The surface that the antibody covers on this target, a HigA2-like helix-turn-helix domain-containing protein from Vibrio, combines strands, a connecting loop and parts of two helices. Everything said here about structures and binding comes from computation rather than measurement.

Target sequence: MNDEKIKQELQKIIKNEYDCSKLVQREFAELLCKKQSRLCGILNNSIGTISISSLLDLVIKIGWKVETKSNSTSRYGFTLKRDSEKYREWKKGVAKMKRLRTAKTT

Starting antibody Fv: VH: EVQLVESGGGLVRPGRSLRLSCTVSGFKVRNYDMSWVRQAPGKGLEWISFIDSDPDDPTKEYAASVKGRFTISRDDSKNIAYLQMNSLKTEDTAVYYCTRVLVYASFGGEKAAFDVWGQGTTVTVSS VL: DIQMTQSPSSLSASVGDRVTITCRTSQDIKTYLAWYQQKPGKAPKLLIFDADTLQTGVPSRFSGSGSGTVFTLTISSLQPEDFAAYYCQQSESKPWTFGQGTRLEIK

Here is the predicted structure of the unmutated complex.
Amino acid sequence: MNDEKIKQELQKIIKNEYDCSKLVQREFAELLCKKQSRLCGILNNSIGTISISSLLDLVIKIGWKVETKSNSTSRYGFTLKRDSEKYREWKKGVAKMKRLRTAKTT
Amino acid sequence: EVQLVESGGGLVRPGRSLRLSCTVSGFKVRNYDMSWVRQAPGKGLEWISFIDSDPDDPTKEYAASVKGRFTISRDDSKNIAYLQMNSLKTEDTAVYYCTRVLVYASFGGEKAAFDVWGQGTTVTVSS
Amino acid sequence: DIQMTQSPSSLSASVGDRVTITCRTSQDIKTYLAWYQQKPGKAPKLLIFDADTLQTGVPSRFSGSGSGTVFTLTISSLQPEDFAAYYCQQSESKPWTFGQGTRLEIK
């Protein structure tokens, strides 16, 4: 698998979580500790200048764990497994962000 | 040590009910999706039910062979998963395994395997 | 429903042999296939997920390959403890389905 395909797959995971969260970009970026403009680039397929390492850091914050493949007959690469405790913490963060939005607008 | 222990199996007549329990140790049920898989005598494996880890409104799914008759549930405070089996048929005769779902991501989505299995509990439905 | 067909249904092999088991799917499942081993009277054990990723603690003589509709499990040097049934399982869509199984006998 080449770098662009890896970036695209990591981007899809981030996009899916953004869509499922029902947060606006500013709120989602805040949970990831990133500037909104950086997140906007990721969400709109402007990932050419973003490193695989930076994208991995984001999926780890969302609750993924990187597993390297160590079988000699396996293709070079890695897979992502859910880190259940981190994912639960992430979902709590999403819920908190929604509560803060509601209190502010009412 | 991670362990799943099923209980509640037995011999019952058709039309009756049983409730299976899956007692979990070594991890917290609240953090994992859980599933039930069964195996009829001398046969292969059949997935039958799934429950996700959402504490408020978990998604539950069933194979067509049990839908409407079986109900999966969880009690996160007791660290137990359950399978309520109603209107049992002779075709439901099997070893029932409680399983932990391993969620992984690869090209285009989140997918699943069963990384921890209990020893199984036997349900025999005969007249 | 996605139908899973394993071949062969059974085979006999000697210690040290290279053994290959094939799983064919009725629809494209990309790489969303897992392999399980089940010894007589025991619960299944996960060997491989995502077509070729070895589960922690599984001996390196086990390997998986394939994508789309054809997948293989290979045991590079058969050991006496590998006598078991083997199942493939897809997770592309529910209901998640298993192959009918392959029984491996050691001569």

Heavy-chain residues carry the prefix H:, light-chain residues L:, and target residues none. Numbering is sequential along each chain rather than following an antibody scheme. Each step mutates the running best, initially the starting design, and is compared with it.

## Step 1: H:105 and H:110

Problem: In CDR-H3, H:alanine 105 goes to isoleucine and H:glutamate 110 to isoleucine. The starting design has no reliable placement on the target, so their contacts are unknown. Is the antibody predicted to attach better?

Solution: No, it is predicted to attach less well. The placement remains uncertain, leaving no contacts to explain the result.

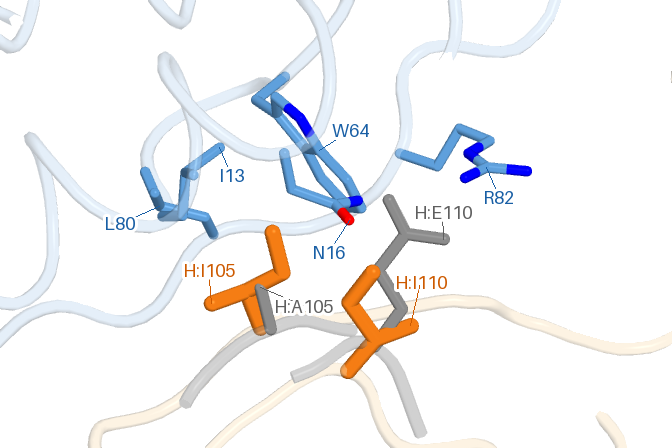
H:alanine 105 and H:glutamate 110 to isoleucine near Ile13, Trp64, Leu80 and Arg82, with old side chains gray, new ones orange and target residues blue. Here and below, any dashes link polar atoms that lie close in one sampled model; the text goes by what most predictions agree on, which may be fewer bonds.

## Step 2: H:107

Problem: H:phenylalanine 107 goes to glycine in CDR-H3, again with no trustworthy contacts beforehand. Is this variant predicted to be the better binder?

Solution: Yes, predicted far better, and it becomes the running best. The antibody now settles on the target, with H:Gly107 grazing Glu9 and Lys12. Glycine offers little contact itself, so losing the bulky ring or gaining backbone freedom probably lets the loop fit.

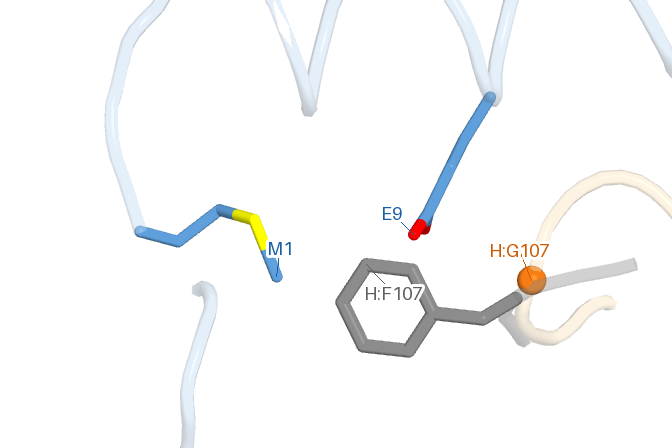
H:phenylalanine 107 to glycine, with Met1 and Glu9.

## Step 3: H:103

Problem: H:valine 103 goes to phenylalanine in CDR-H3. The valine rests against Trp64 and Arg82 and forms a backbone-to-backbone hydrogen bond with Arg82. Would this be expected to mature affinity?

Solution: No, it erodes predicted affinity. The backbone bond survives, but both packing contacts disappear, which is the likely cost. Elsewhere, H:Asn31 gains contact with Glu85, and H:Glu110 no longer lies near the like-charged Glu17.

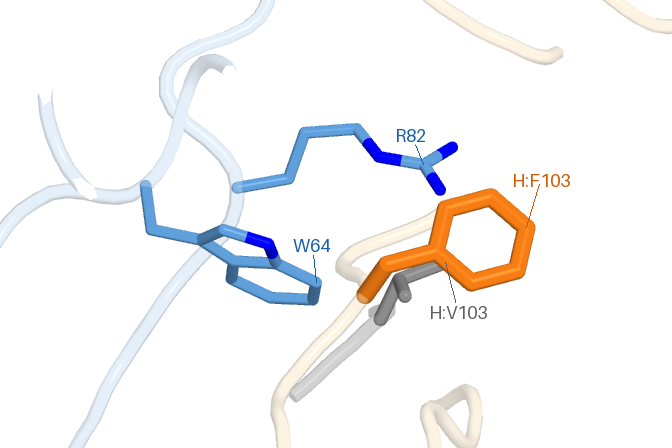
H:valine 103 to phenylalanine, with Trp64 and Arg82.

## Step 4: L:49

Problem: L:phenylalanine 49, a framework residue lying against Lys81, goes to aspartate. Which way does predicted affinity shift?

Solution: Sharply downward, and the antibody loses its reliable placement. An acid might seem a natural partner for lysine, but the ring probably covers the lysine's hydrocarbon stem, which a short, charged side chain cannot do.

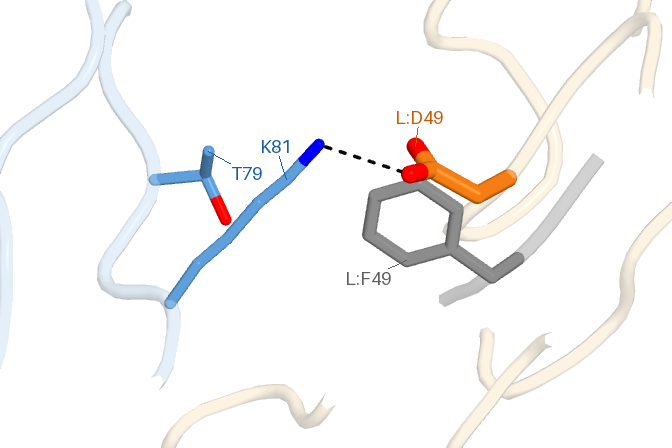
L:phenylalanine 49 to aspartate, with Thr79 and Lys81.

## Step 5: H:55 and H:103

Problem: H:proline 55 goes to isoleucine in CDR-H2, and H:valine 103 to tryptophan. The proline grazes Arg88, while the valine contacts Trp64 and Arg82. With only these differences, would predicted binding remain the same?

Solution: No, it would decrease. H:Ile55 still only grazes Arg88. H:Trp103 keeps the backbone bond and packing with Arg82 but loses Trp64, and L:Asp50 gains a salt bridge to Lys69. The lost packing may matter, though neither mutation is isolated.

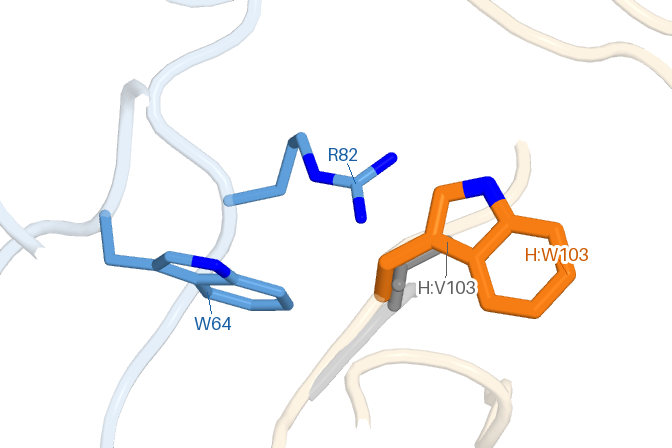
H:valine 103 to tryptophan, with Trp64 and Arg82.

## Step 6: H:30 and H:109

Problem: H:arginine 30 goes to glutamate in CDR-H1, and H:glycine 109 to threonine in CDR-H3. The arginine presses against the like-charged Arg88, and the glycine has no lasting contact. Is the antibody predicted to attach better?

Solution: Yes, it is predicted to attach better, and both mutations enter the running best. H:Glu30 stays against Arg88, adding a salt bridge and a backbone hydrogen bond, while H:Thr109 meets Lys12. Turning repulsion into attraction is a plausible reason, but either mutation could contribute.

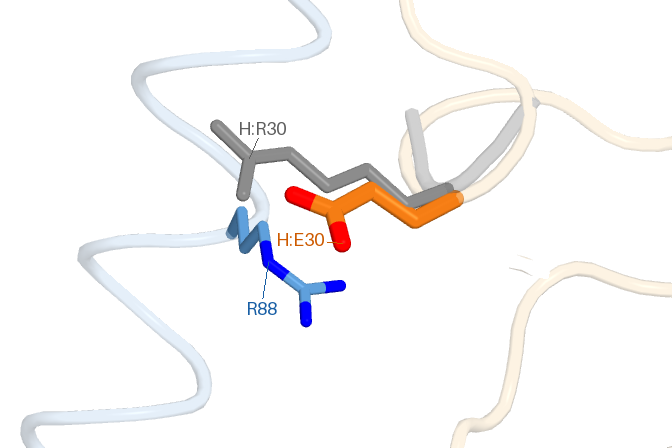
H:arginine 30 to glutamate, with Arg88.

## Step 7: H:103 and H:110

Problem: H:valine 103 goes to tryptophan and H:glutamate 110 to threonine. Both old residues touch Trp64. The valine also packs and hydrogen-bonds with Arg82, and the glutamate forms a salt bridge with it. Is this variant predicted to be the better binder?

Solution: Yes, predicted better, and both mutations are carried forward. H:Trp103 retains the bond and packing with Arg82, while H:Thr110 keeps Trp64 and gives up the salt bridge. L:Gln55 gains a hydrogen bond to Lys81, but H:Thr109 leaves Lys12 and L:Asp52 loses a salt bridge to Lys69. Given step 5, tryptophan's value seems to depend on context; perhaps the smaller, neutral threonine helps its ring settle against the arginine.

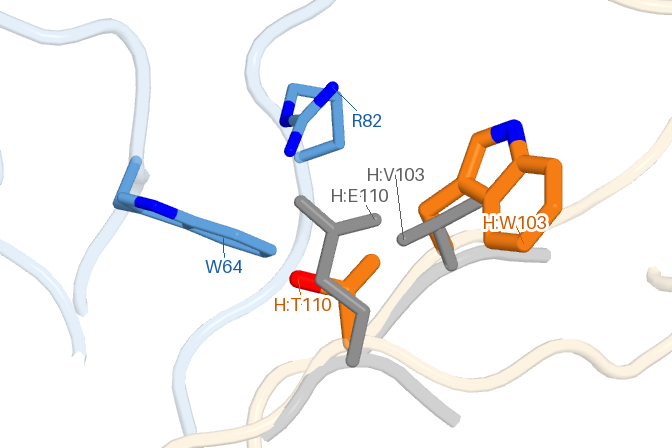
H:valine 103 to tryptophan and H:glutamate 110 to threonine, with Trp64 and Arg82.

## Step 8: H:28 and H:101

Problem: H:lysine 28 goes to threonine in CDR-H1, and H:valine 101 to isoleucine in CDR-H3. Neither consistently touches the target. Would this be expected to mature affinity?

Solution: No, predicted affinity stays roughly flat. The replacements make no lasting contact either, which probably explains the indifference.

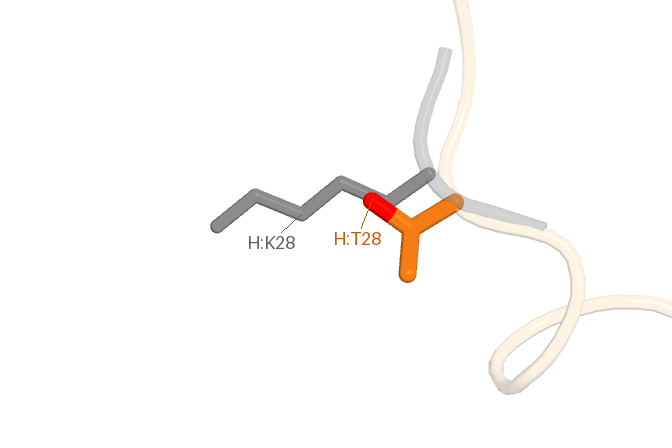
H:lysine 28 to threonine, with no target residue near enough to draw.

## Step 9: H:53 and H:108

Problem: H:serine 53 goes to glycine in CDR-H2, and H:glycine 108 to lysine in CDR-H3. The serine has no regular target contact, while the glycine's backbone hydrogen-bonds to Asn16. Which way does predicted affinity shift?

Solution: Steeply downward. H:Gly53 makes no lasting contact, and H:Lys108 loses the bond, merely brushing Lys12 and Asn16. H:Asn31 trades packing on Ser84 for a hydrogen bond to Arg88, and L:Thr56 gains one to Glu67. A long, positive side chain may fit poorly beside Lys12, though the new glycine could also unsettle CDR-H2.

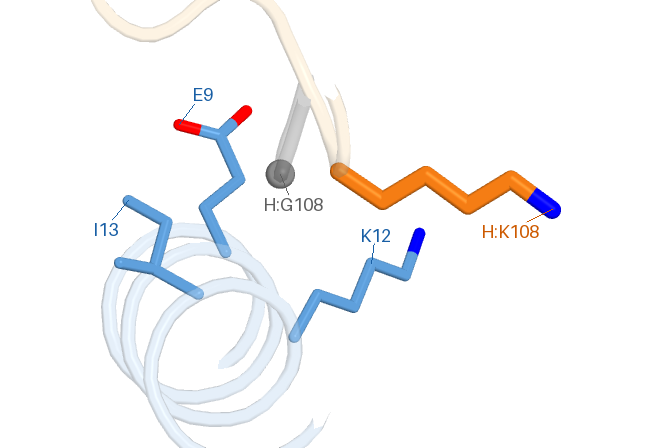
H:glycine 108 to lysine, with Glu9, Lys12 and Ile13.

## Step 10: H:32 and H:112

Problem: H:tyrosine 32 goes to phenylalanine in CDR-H1, and H:alanine 112 to glycine in CDR-H3. The tyrosine leans on Ser84, and the alanine makes no persistent contact. With only these differences, would predicted binding remain the same?

Solution: No, it would decrease. H:Phe32 still leans on Ser84 and H:Gly112 stays clear of the target, so the contacts do not explain the drop.

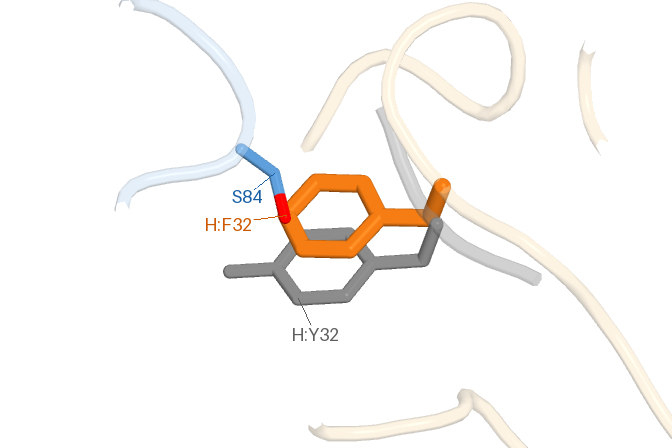
H:tyrosine 32 to phenylalanine, with Ser84.

## Step 11: H:32

Problem: H:tyrosine 32, against Ser84, goes to phenylalanine alone. Is the antibody predicted to attach better?

Solution: No, it is predicted to attach about as before. The contact with Ser84 persists, suggesting that the ring supplies it and the hydroxyl adds little.

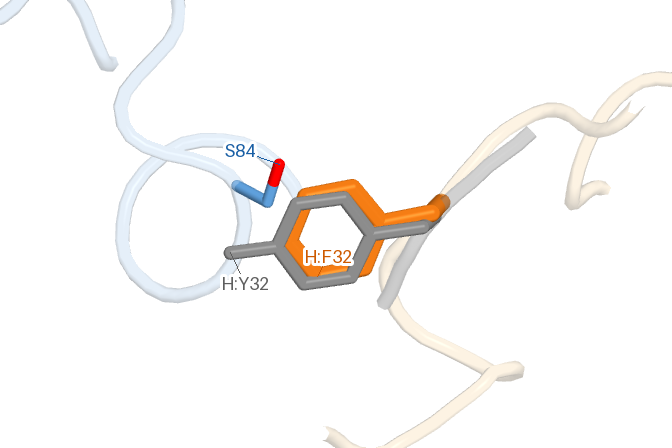
H:tyrosine 32 to phenylalanine, with Ser84.

## Step 12: L:93

Problem: L:serine 93 in CDR-L3, which has no consistent target contact, goes to glutamate. Is this variant predicted to be the better binder?

Solution: No, predicted comparable. The glutamate finds no partner, so its charge is probably too remote to matter.

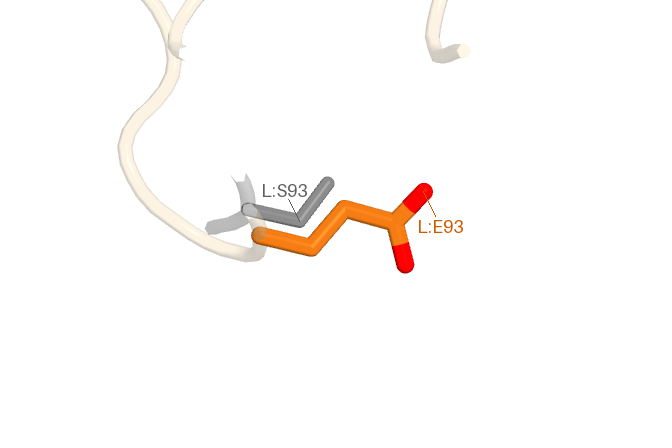
L:serine 93 to glutamate, with no target residue near enough to draw.

## Step 13: H:32 and H:55

Problem: H:tyrosine 32 goes to phenylalanine and H:proline 55 to isoleucine. The old residues rest on Ser84 and graze Arg88, respectively. Would this be expected to mature affinity?

Solution: No, predicted affinity is about level. Both replacements reproduce the old contacts, so the interface probably changes little.

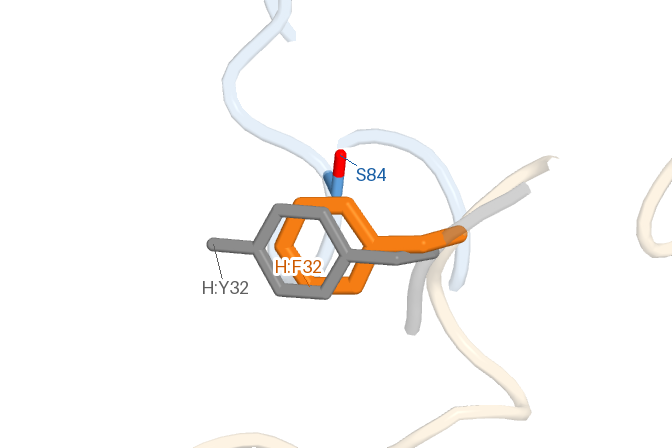
H:tyrosine 32 to phenylalanine, with Ser84.

## Step 14: H:55

Problem: H:proline 55, in glancing contact with Arg88, goes to isoleucine alone. Which way does predicted affinity shift?

Solution: Neither way appreciably. The isoleucine now lies against Lys92, a contact that seems too peripheral to help. This tolerance points to tryptophan as the cost in step 5, although the running best has since changed.

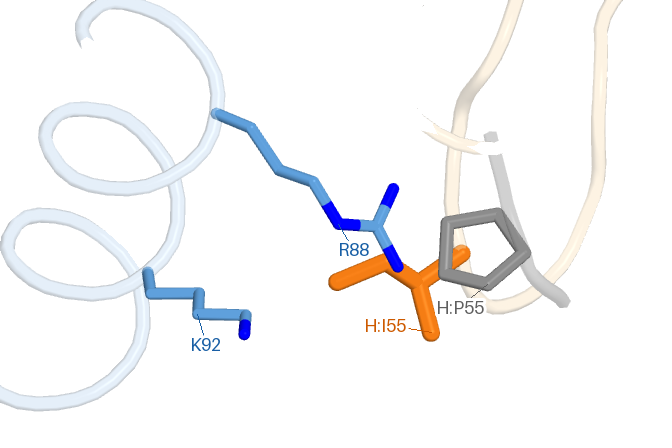
H:proline 55 to isoleucine, with Arg88 and Lys92.

## Step 15: H:32 and H:101

Problem: H:tyrosine 32 goes to phenylalanine and H:valine 101 to isoleucine. Only the tyrosine steadily touches the target, at Ser84. With only these differences, would predicted binding remain the same?

Solution: Yes, more or less. H:Phe32 keeps Ser84 and H:Ile101 stays out of contact, as might be expected of two conservative swaps.

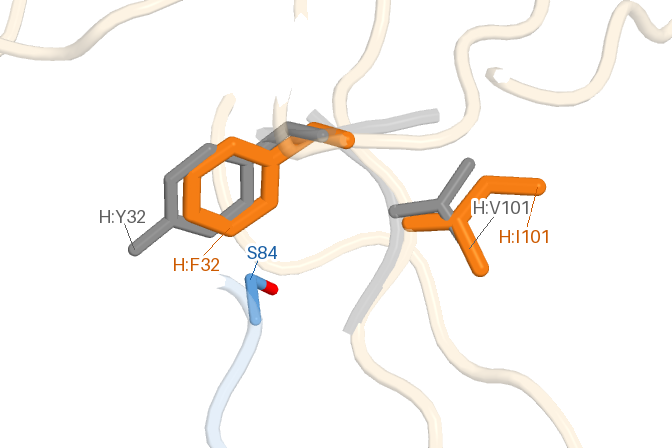
H:tyrosine 32 to phenylalanine and H:valine 101 to isoleucine, with Ser84.

## Step 16: H:31 and H:108

Problem: H:asparagine 31 goes to arginine in CDR-H1, and H:glycine 108 to isoleucine. The asparagine sits against Ser84, and the two backbones hydrogen-bond to Ser84 and Asn16, respectively. Is the antibody predicted to attach better?

Solution: No, it is predicted to attach far less well, and no dependable placement remains. Arginine brings bulk and positive charge near Arg88, while isoleucine may crowd CDR-H3. Together with step 9, this suggests that H:108 needs glycine, though neither step isolates it.

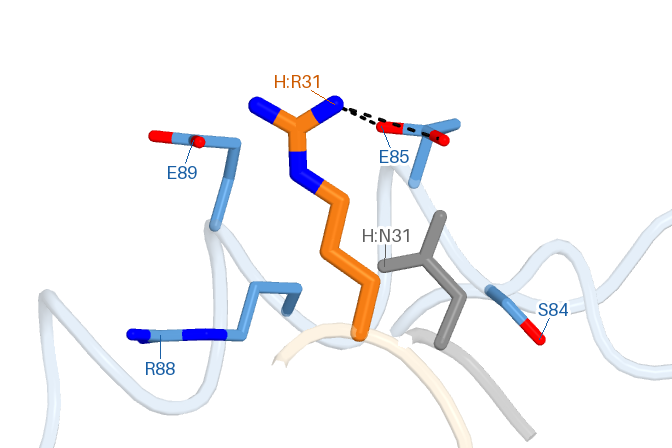
H:asparagine 31 to arginine, with Ser84, Glu85, Arg88 and Glu89.

## Step 17: H:112

Problem: H:alanine 112, which makes no lasting target contact, goes to glycine alone. Is this variant predicted to be the better binder?

Solution: No, predicted comparable, and the glycine makes no contact either. Both mutations of step 10 are thus tolerated singly; perhaps small costs add up when they are combined.

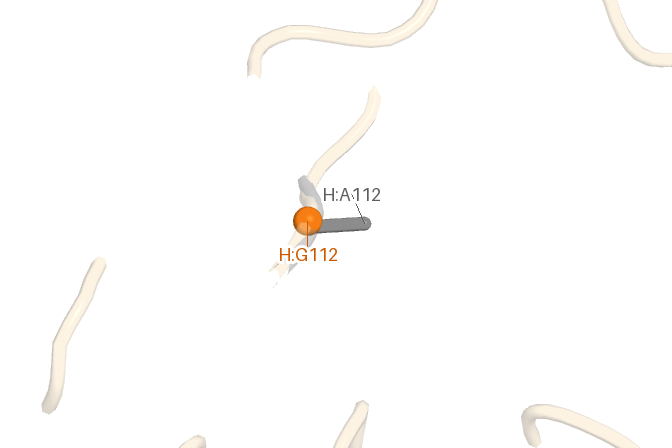
H:alanine 112 to glycine, with no target residue near enough to draw.

## Step 18: H:105 and H:107

Problem: H:alanine 105 goes to isoleucine and H:glycine 107 to phenylalanine. The alanine nestles among Ile13, Trp64 and Leu80, with a backbone-to-backbone hydrogen bond to Leu80. The glycine grazes Glu9 and Lys12. Would this be expected to mature affinity?

Solution: No, it erodes predicted affinity. H:Ile105 keeps the alanine's contacts, H:Phe107 meets Arg75, H:Trp103 reaches Trp64, and the H:Gly108 backbone bonds to Glu9. These added contacts do not explain the loss. Step 2 makes the restored ring a suspect, though isoleucine may also strain the fit.

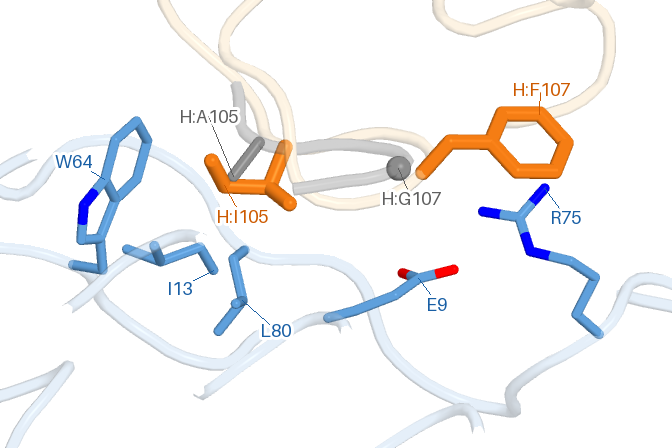
H:alanine 105 to isoleucine and H:glycine 107 to phenylalanine, with Glu9, Ile13, Trp64, Arg75 and Leu80.

## What the target wants from a binder

The overall best is the design from step 7, with a confidently modelled interface and far better predicted binding than the start. It carries H:arginine 30 to glutamate, H:valine 103 to tryptophan, H:phenylalanine 107 to glycine, H:glycine 109 to threonine and H:glutamate 110 to threonine.

Final design: VH: EVQLVESGGGLVRPGRSLRLSCTVSGFKVENYDMSWVRQAPGKGLEWISFIDSDPDDPTKEYAASVKGRFTISRDDSKNIAYLQMNSLKTEDTAVYYCTRVLWYASGGTTKAAFDVWGQGTTVTVSS VL: DIQMTQSPSSLSASVGDRVTITCRTSQDIKTYLAWYQQKPGKAPKLLIFDADTLQTGVPSRFSGSGSGTVFTLTISSLQPEDFAAYYCQQSESKPWTFGQGTRLEIK

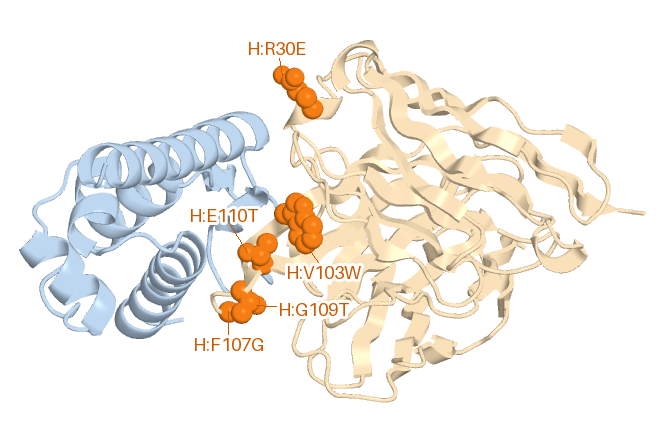
The whole final complex, with the target pale blue, the binder pale orange and side chains that differ from the start as orange spheres.

The predictions favor a CDR-H3 that pairs with the target's strand, through backbone bonds from H:103 to Arg82 and from H:105 to Leu80. They favor alanine at H:105 among Ile13, Trp64 and Leu80, and tryptophan at H:103 against Arg82 when accompanied by threonine at H:110 against Trp64. Glycine at H:107 is the clearest gain, and glycine at H:108, bonded to Asn16, appears worth keeping.

Lys81 is held by H:Leu102, L:Gln55 and the ring of L:Phe49, where a hydrophobic side chain is favored over an acid. Arg75 meets L:Asp50, L:Asp52, L:Thr31 and H:Ser106, while L:Thr53 contacts Lys69 and Thr79, though none of these binder positions is varied here. In CDR-H1, the predictions favor H:Asn31 and an aromatic H:32 against Ser84. They also lean toward glutamate at H:30 beside Arg88, although only its packing persists in the final model.

The predictions argue against phenylalanine at H:103 or H:107, aspartate at L:49 and, less certainly, bulk at H:105 or H:108 and positive charge near Arg88. The mutations tried at H:28, H:55, H:101, H:112 and L:93 offer no predicted gain.